Biochemist: An arginine stands out at this site on GroES, the bacterial co-chaperonin, a charged residue on strands rich in hydrophobic side chains. The target sequence is: MHVKPLNDRVVVKPKPREEKTKGGIFLPDTASKERPMEGEVIAVGPGRRADDGKLIPMSVKVGQHVLYAKYAGTEFKIDDEEYLILQEKDILGIIEGE

The starting design, a 63-residue minibinder, is: SNNEGFIRFLRGLSLESLRQLREQIEAYLEEHEDDDDEEVQFFRAFLELTNEEIEKKEAEEAS

Here is the predicted structure of the unmutated complex.
Amino acid sequence: MHVKPLNDRVVVKPKPREEKTKGGIFLPDTASKERPMEGEVIAVGPGRRADDGKLIPMSVKVGQHVLYAKYAGTEFKIDDEEYLILQEKDILGIIEGE
Amino acid sequence: SNNEGFIRFLRGLSLESLRQLREQIEAYLEEHEDDDDEEVQFFRAFLELTNEEIEKKEAEEAS
Repeated sequence: MHVKPLNDRVVVKPKPREEKTKGGIFLPDTASKERPMEGEVIAVGPGRRADDGKLIPMSVKVGQHVLYAKYAGTEFKIDDEEYLILQEKDILGIIEGE
Repeated sequence: SNNEGFIRFLRGLSLESLRQLREQIEAYLEEHEDDDDEEVQFFRAFLELTNEEIEKKEAEEAS
């Protein structure tokens, strides 16, 4: 069996979701369960290999903040901090300093 | 080589944290031992990288 590890994986540190309004009042959770999540990119794989052997580089970099699909990836806890390993396809976009 | 980002992440962890990570990957793989999809294969390779880093840190502490 010739199975290579996928190199388009990304480690993300999820950002806790804020659910309070200004003034400290909790709102009911009526949002879609498909709402995107936010996190910081901690580690990035080298990219995916194309069928012709060329490396397709990653579109994200360490330190960037990204939006990703809720329930995507696999969660890990390290010293009581949560991390997530995603494929690049689960990243919906990069949040630039706005 | 091609796993530079993951190796860098693993090097930033203490030996205790690496052992925690290894246990979680092993638990994941045990739950998926009958699977052979791309996700399972990724975590098998990730476990190998994790084990290699553990061995390096253990050797460093022994010297």

Structural biologist: The structures and effects on binding all come from prediction, so they are presumably reasonable guesses, but none is a measurement. Each trial is compared with the baseline, the best design up to that point.

Biochemist: Trial 1 makes Q24G and I25F in the binder's second helix. What do the old residues touch?

Structural biologist: That is unknown, since the starting design has no reliable placement on the target. The variant ranks lower and is equally unsettled. Glycine may weaken the helix, but there are no contacts to explain the result.

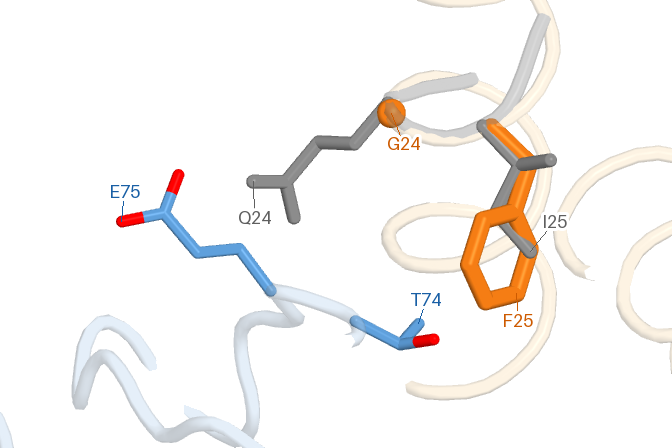
Q24G and I25F near target Thr74 and Glu75, with the old binder laid onto the new pose, old side chains gray, new ones orange and target residues blue. The close-ups each come from a single predicted structure, whose polar contacts are dashed; the text follows the consensus of the predictions, so the two can differ.

Biochemist: Trial 2 is N2E, in the binder's opening loop.

Structural biologist: Asn2 has no known partner, and predicted binding is essentially unchanged. Glu2 grazes target Pro46, apparently too lightly to matter, so the baseline stays.

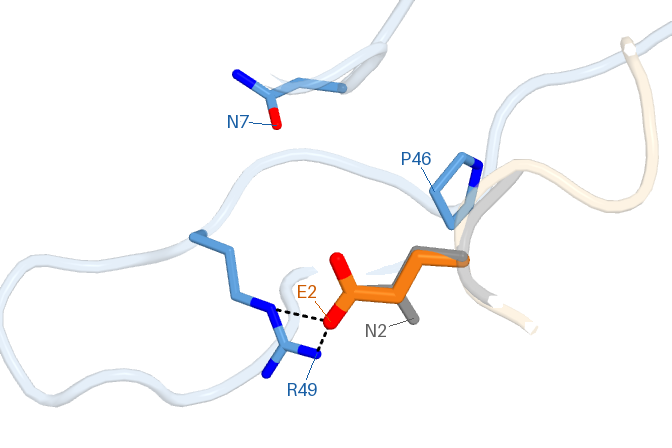
N2E with target Asn7, Pro46 and Arg49.

Biochemist: What about trial 3, N2S with F46K in the third helix?

Structural biologist: Neither old residue has contacts we can trust. The variant ranks lower, still without a clear position. Trading a hydrophobic ring for a charge could be costly, but the changes cannot be separated.

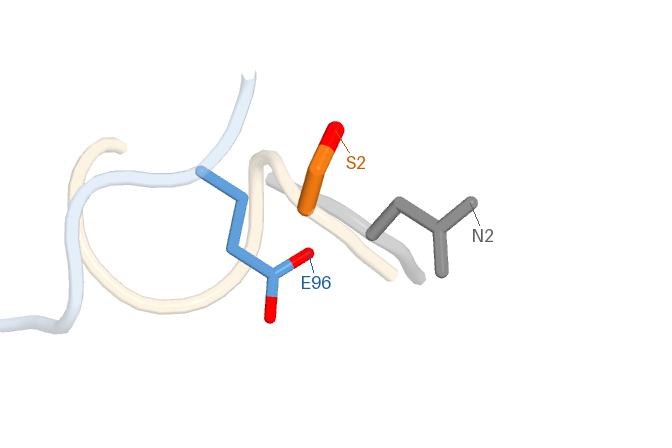
N2S and target Glu96, with the old binder laid onto the new pose.

Biochemist: Trial 4 is L13F, in the loop after the first helix.

Structural biologist: Leu13 likewise has no established contacts. Predicted binding is improved, and this becomes the baseline. The binder now has a defined position, with Phe13 against target Ile78 and Tyr83. The broad ring probably covers that hydrophobic patch better than leucine can.

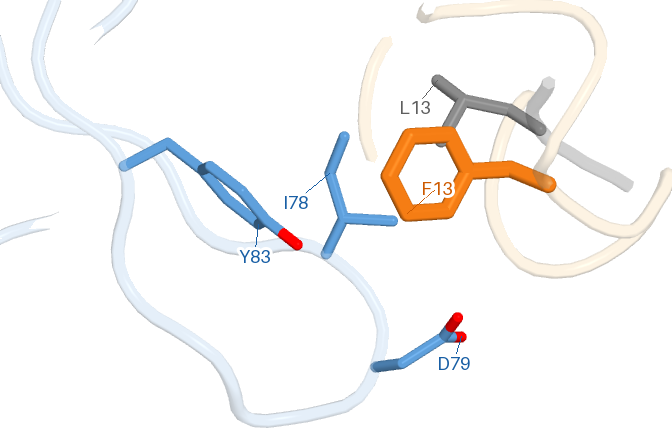
L13F with target Ile78, Asp79 and Tyr83.

Biochemist: Trial 5 combines F6P, L21W and F42W, one in each helix.

Structural biologist: Binder Phe6 lies against target Leu6, Arg9, Val11 and the stretch from Ala43 to Gly45. Leu21 meets target Phe76 and Ile78, while Phe42 meets Leu6, Arg9 and Ile85. The variant ranks far lower and loses its defined position. Proline may disrupt the helix and the tryptophans may crowd the interface, though no single change can be blamed.

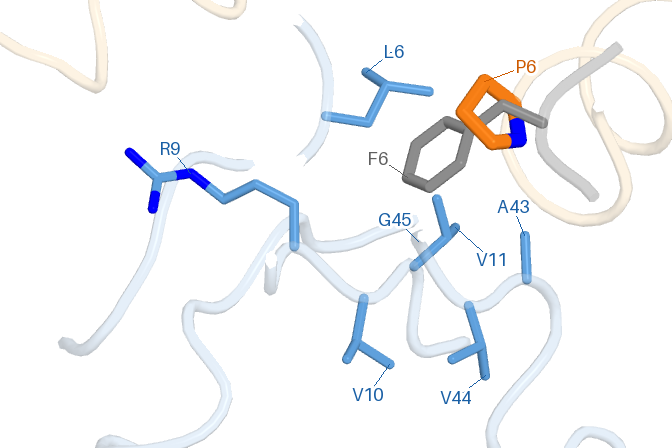
F6P with target Leu6, Arg9, Val11 and neighbors, the variant laid onto the earlier design's pose.

Biochemist: And trial 6, G5A in the first helix with F13H?

Structural biologist: Gly5 only skims target Ala43 and Val44, and Phe13 rests on Ile78 and Tyr83. Predicted binding is reduced. Ala5 sits against Ala43, and His13 keeps Ile78 but loses Tyr83. Binder Phe9 also leaves Ala43, and Phe46 leaves Ile85. The polar ring may suit its patch less well, or the added methyl may shift the helix.

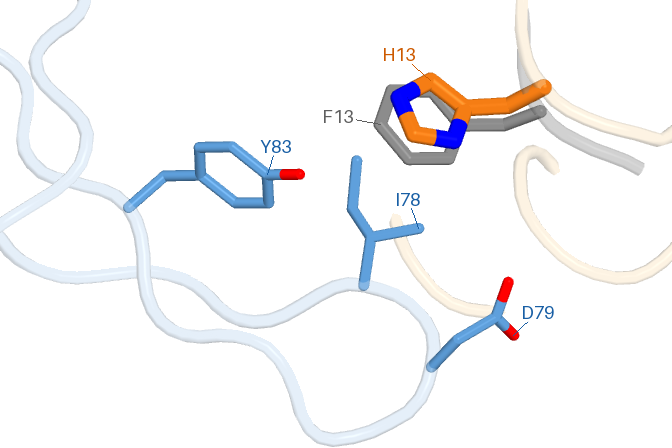
F13H with target Ile78, Asp79 and Tyr83.

Biochemist: Trial 7 is F46I alone.

Structural biologist: Binder Phe46 leans on target Ile85. With isoleucine, the design is predicted to bind far more weakly, and its placement becomes uncertain. Hydrophobicity alone seems insufficient, perhaps because a shorter, beta-branched side chain cannot fill the ring's space.

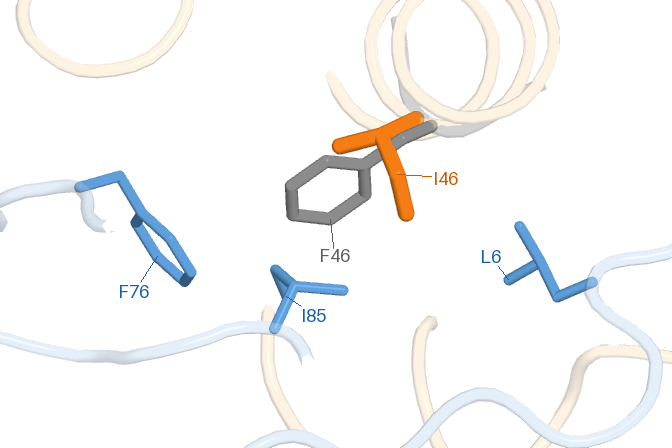
F46I with target Leu6, Phe76 and Ile85.

Biochemist: How does trial 8 fare, with F6M and F43L?

Structural biologist: Phe6 occupies the patch around target Leu6 and Val11, and Phe43, in the third helix, touches Thr74 and Ile85. The variant ranks about level, so the baseline stays. Met6 retains Leu6, Arg9, Val11 and Val44, while Leu43 meets Phe76 instead. Binder Gln20 gains a hydrogen bond to Asp79, and Glu38 bonds to Gln87 and, through a backbone contact, Arg9. Those gains may offset the loss of the rings.

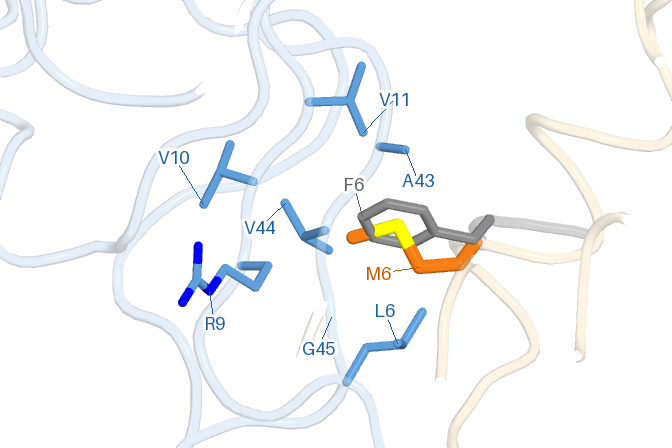
F6M with target Leu6, Arg9, Val11, Val44 and neighbors.

Biochemist: Trial 9 is F46L.

Structural biologist: This again replaces the ring on target Ile85. The design ranks lower, though it falls less than with isoleucine. Leu46 hardly reaches Ile85, and binder Leu49 loses target Leu6. Both aliphatic replacements suggest that this position needs phenylalanine's reach and breadth.

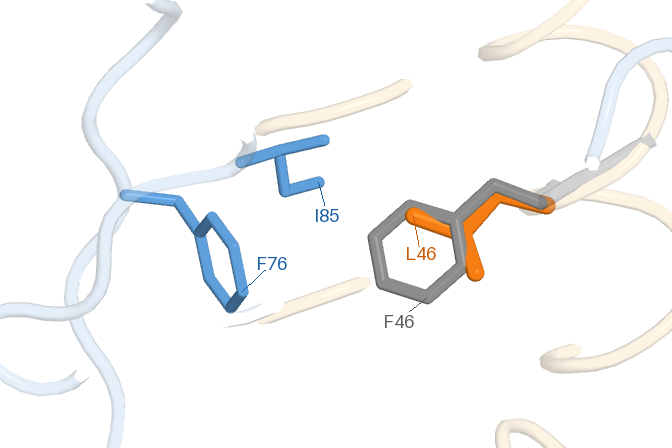
F46L with target Phe76 and Ile85.

Biochemist: Trial 10 brings F13Q, plus E38D and A45M in the third helix.

Structural biologist: Phe13 covers target Ile78 and Tyr83, Glu38 brushes Arg9 and Gln87, and Ala45 brushes Val3. The prediction is for weaker binding. Gln13 keeps only Ile78, Asp38 meets Leu6, Met45 grazes Asn7, and binder Gln41 gains Pro5. Meanwhile binder Phe6 and Phe42 lose target Leu6, and Phe9 loses Ala43. Weaker hydrophobic packing is a plausible cause, but I cannot assign it to one change.

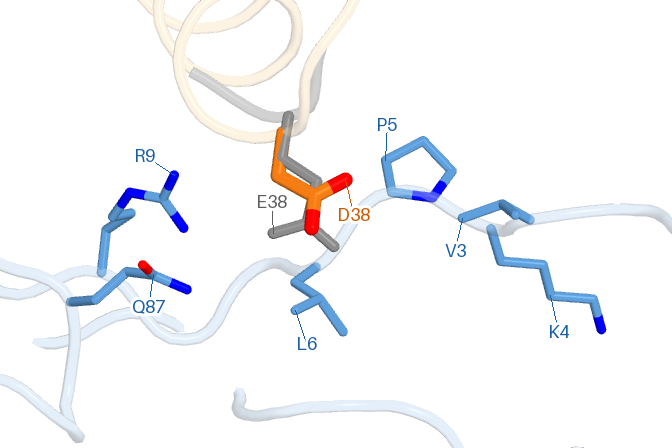
E38D with target Leu6, Arg9, Gln87 and neighbors.

Biochemist: Trial 11 changes the third helix with E39L and F42R.

Structural biologist: Glu39 hydrogen-bonds to target Thr74, and Phe42 nestles against Leu6, Arg9 and Ile85. Predicted binding is sharply reduced, and no dependable pose remains. Leucine cannot make that hydrogen bond, and arginine would bring a positive charge beside target Arg9. Either could contribute.

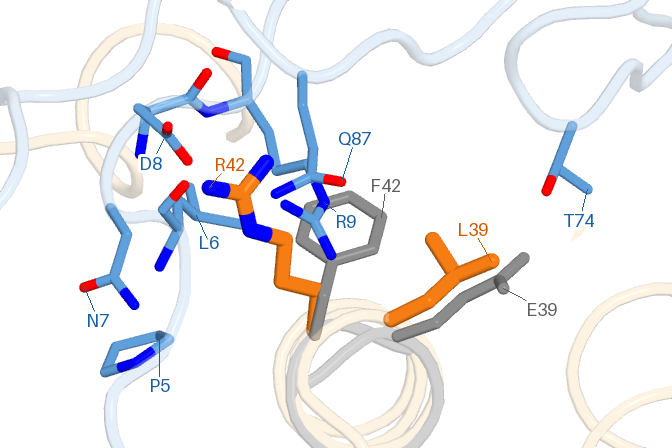
F42R and E39L with target Leu6, Arg9, Thr74 and neighbors, the variant laid onto the earlier design's pose.

Biochemist: What happens with F9M, in the first helix, in trial 12?

Structural biologist: Binder Phe9 spans target Val11, Ile42, Ala43, Phe76 and Tyr83. The variant ranks lower. Met9 holds the aliphatic partners but loses Phe76 and Tyr83, so a ring probably fills this pocket better.

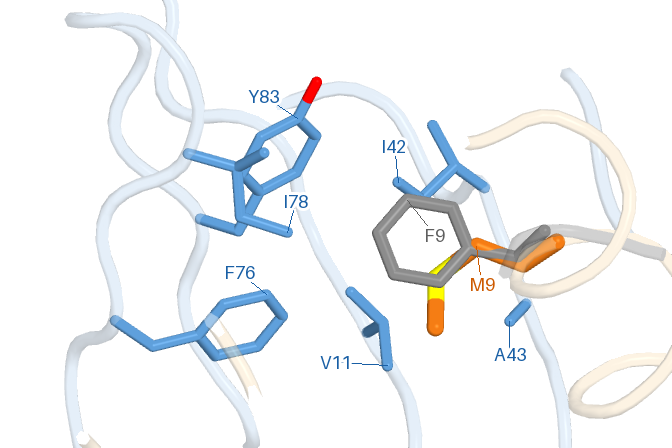
F9M with target Val11, Ile42, Ala43, Phe76, Ile78 and Tyr83.

Biochemist: Trial 13 pairs N2D with E52I in the third helix.

Structural biologist: Asn2 just reaches target Pro46, and Glu52 has no consistent partner. This design is predicted to bind more tightly, and both changes enter the baseline. Asp2 settles against Pro5 and Pro46, Ile52 lightly touches Met1 and Val3, and binder Phe6 gains Val10. A closer fit around the target's N-terminal segment may be responsible, with neither change isolated.

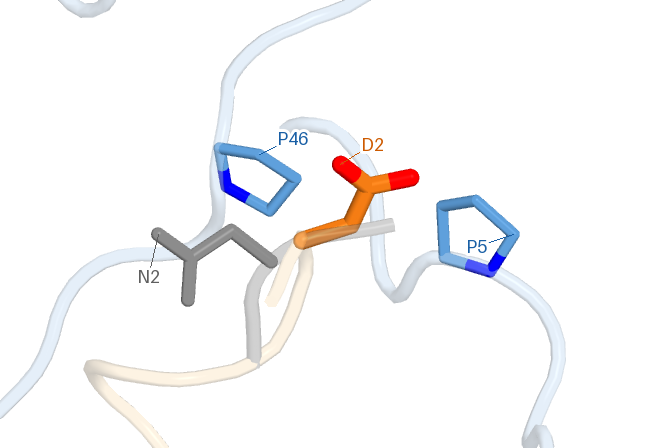
N2D with target Pro5 and Pro46.

Biochemist: Trial 14 is N3R, in the opening loop, with Q24M.

Structural biologist: Asn3 hydrogen-bonds to the backbone of target Val3, Lys4 and Leu6, and rests on Pro5 and Leu6. Gln24 lies along Phe76 and Lys77, bonding to the latter's backbone. The variant ranks much lower and cannot be placed reliably. Both amides seem well matched to exposed backbone, whereas arginine is probably too long and methionine is a poor hydrogen-bond partner.

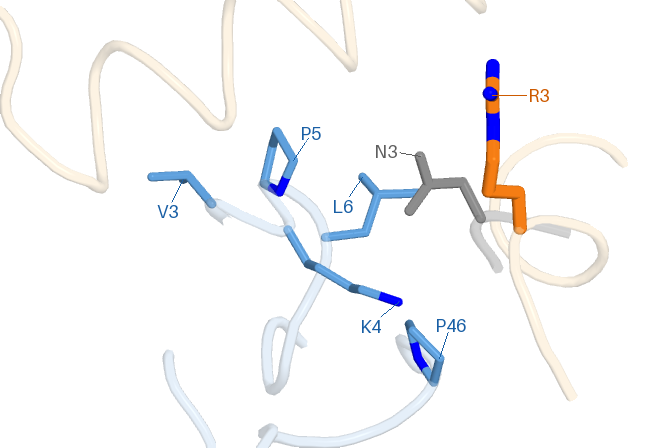
N3R with target Val3, Lys4, Pro5, Leu6 and Pro46.

Biochemist: And F9E with I52N, in trial 15?

Structural biologist: Phe9 fills the pocket between target Val11 and Tyr83, while Ile52 grazes Met1 and Val3. Predicted binding drops steeply, and the pose is no longer trustworthy. Burying a carboxylate is the likelier problem, given that even methionine falls short there, although Asn52 may add to it.

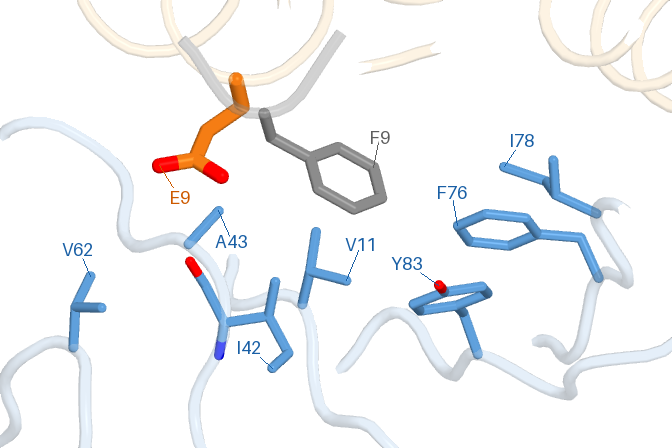
F9E with target Val11, Ile42, Phe76, Tyr83 and neighbors, the variant laid onto the earlier design's pose.

Biochemist: Trial 16 makes S17G and Y28Q in the second helix, along with F43Y.

Structural biologist: Ser17 hydrogen-bonds to target Asp79, Tyr28 skims Thr74, and Phe43 touches Thr74 and Ile85. The variant ranks higher and becomes the baseline. Gly17 only brushes Ile78 and Asp79, Gln28 lies against Thr74 and Phe76, and Tyr43 hydrogen-bonds to Thr74. Binder Glu39 trades its Thr74 bond for a salt bridge with Arg9, while Phe9 loses Phe76. The tyrosine hydroxyl may free Glu39 for that pairing, but the credit belongs to the set.

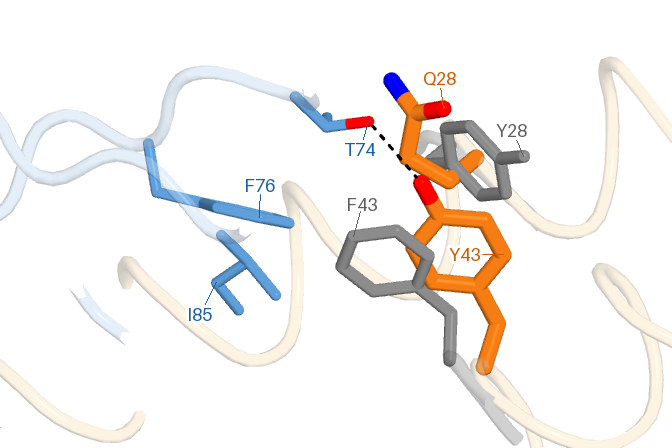
F43Y and Y28Q with target Thr74, Phe76 and Ile85.

Biochemist: Which design is best overall?

Structural biologist: That one, carrying N2D, L13F, S17G, Y28Q, F43Y and E52I. It ranks far above the start, and its interface is predicted with confidence. Its sequence is: SDNEGFIRFLRGFSLEGLRQLREQIEAQLEEHEDDDDEEVQFYRAFLELTNIEIEKKEAEEAS

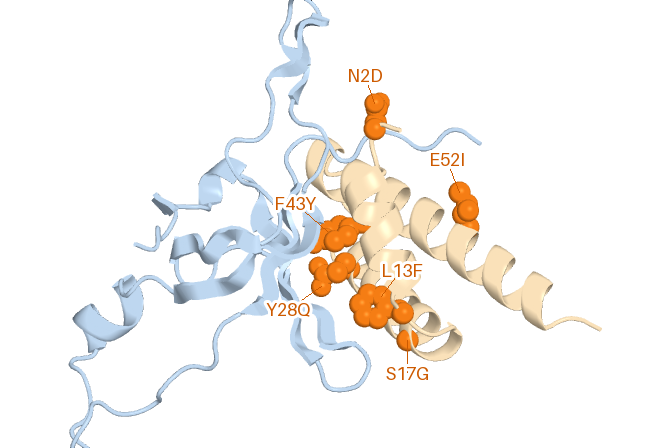
The final complex, with the target pale blue, the binder pale orange and side chains that differ from the start as orange spheres.

Biochemist: So what does this target want from a binder?

Structural biologist: The predictions favor phenylalanines over its hydrophobic strands. Single changes support binder Phe9 by target Val11, Ile42 and Tyr83, Phe13 on Ile78 and Tyr83, and Phe46 on Ile85. Binder Phe6 and Phe42 flank target Leu6 and Arg9, and Leu21 covers Phe76 and Ile78, though these are changed only in combinations, one of which tolerates methionine at position 6.

Around that core, the predictions favor well-placed polar groups: binder Asn3, Gln20 and Gln24 bonding to target backbone, Tyr43 bonding to Thr74, and Glu39 pairing with Arg9. They argue against aliphatic substitutes at binder positions 9, 13 and 46. Less directly, they also warn against charges in the hydrophobic core, proline in the first helix, and replacing the amides that hold the target's backbone.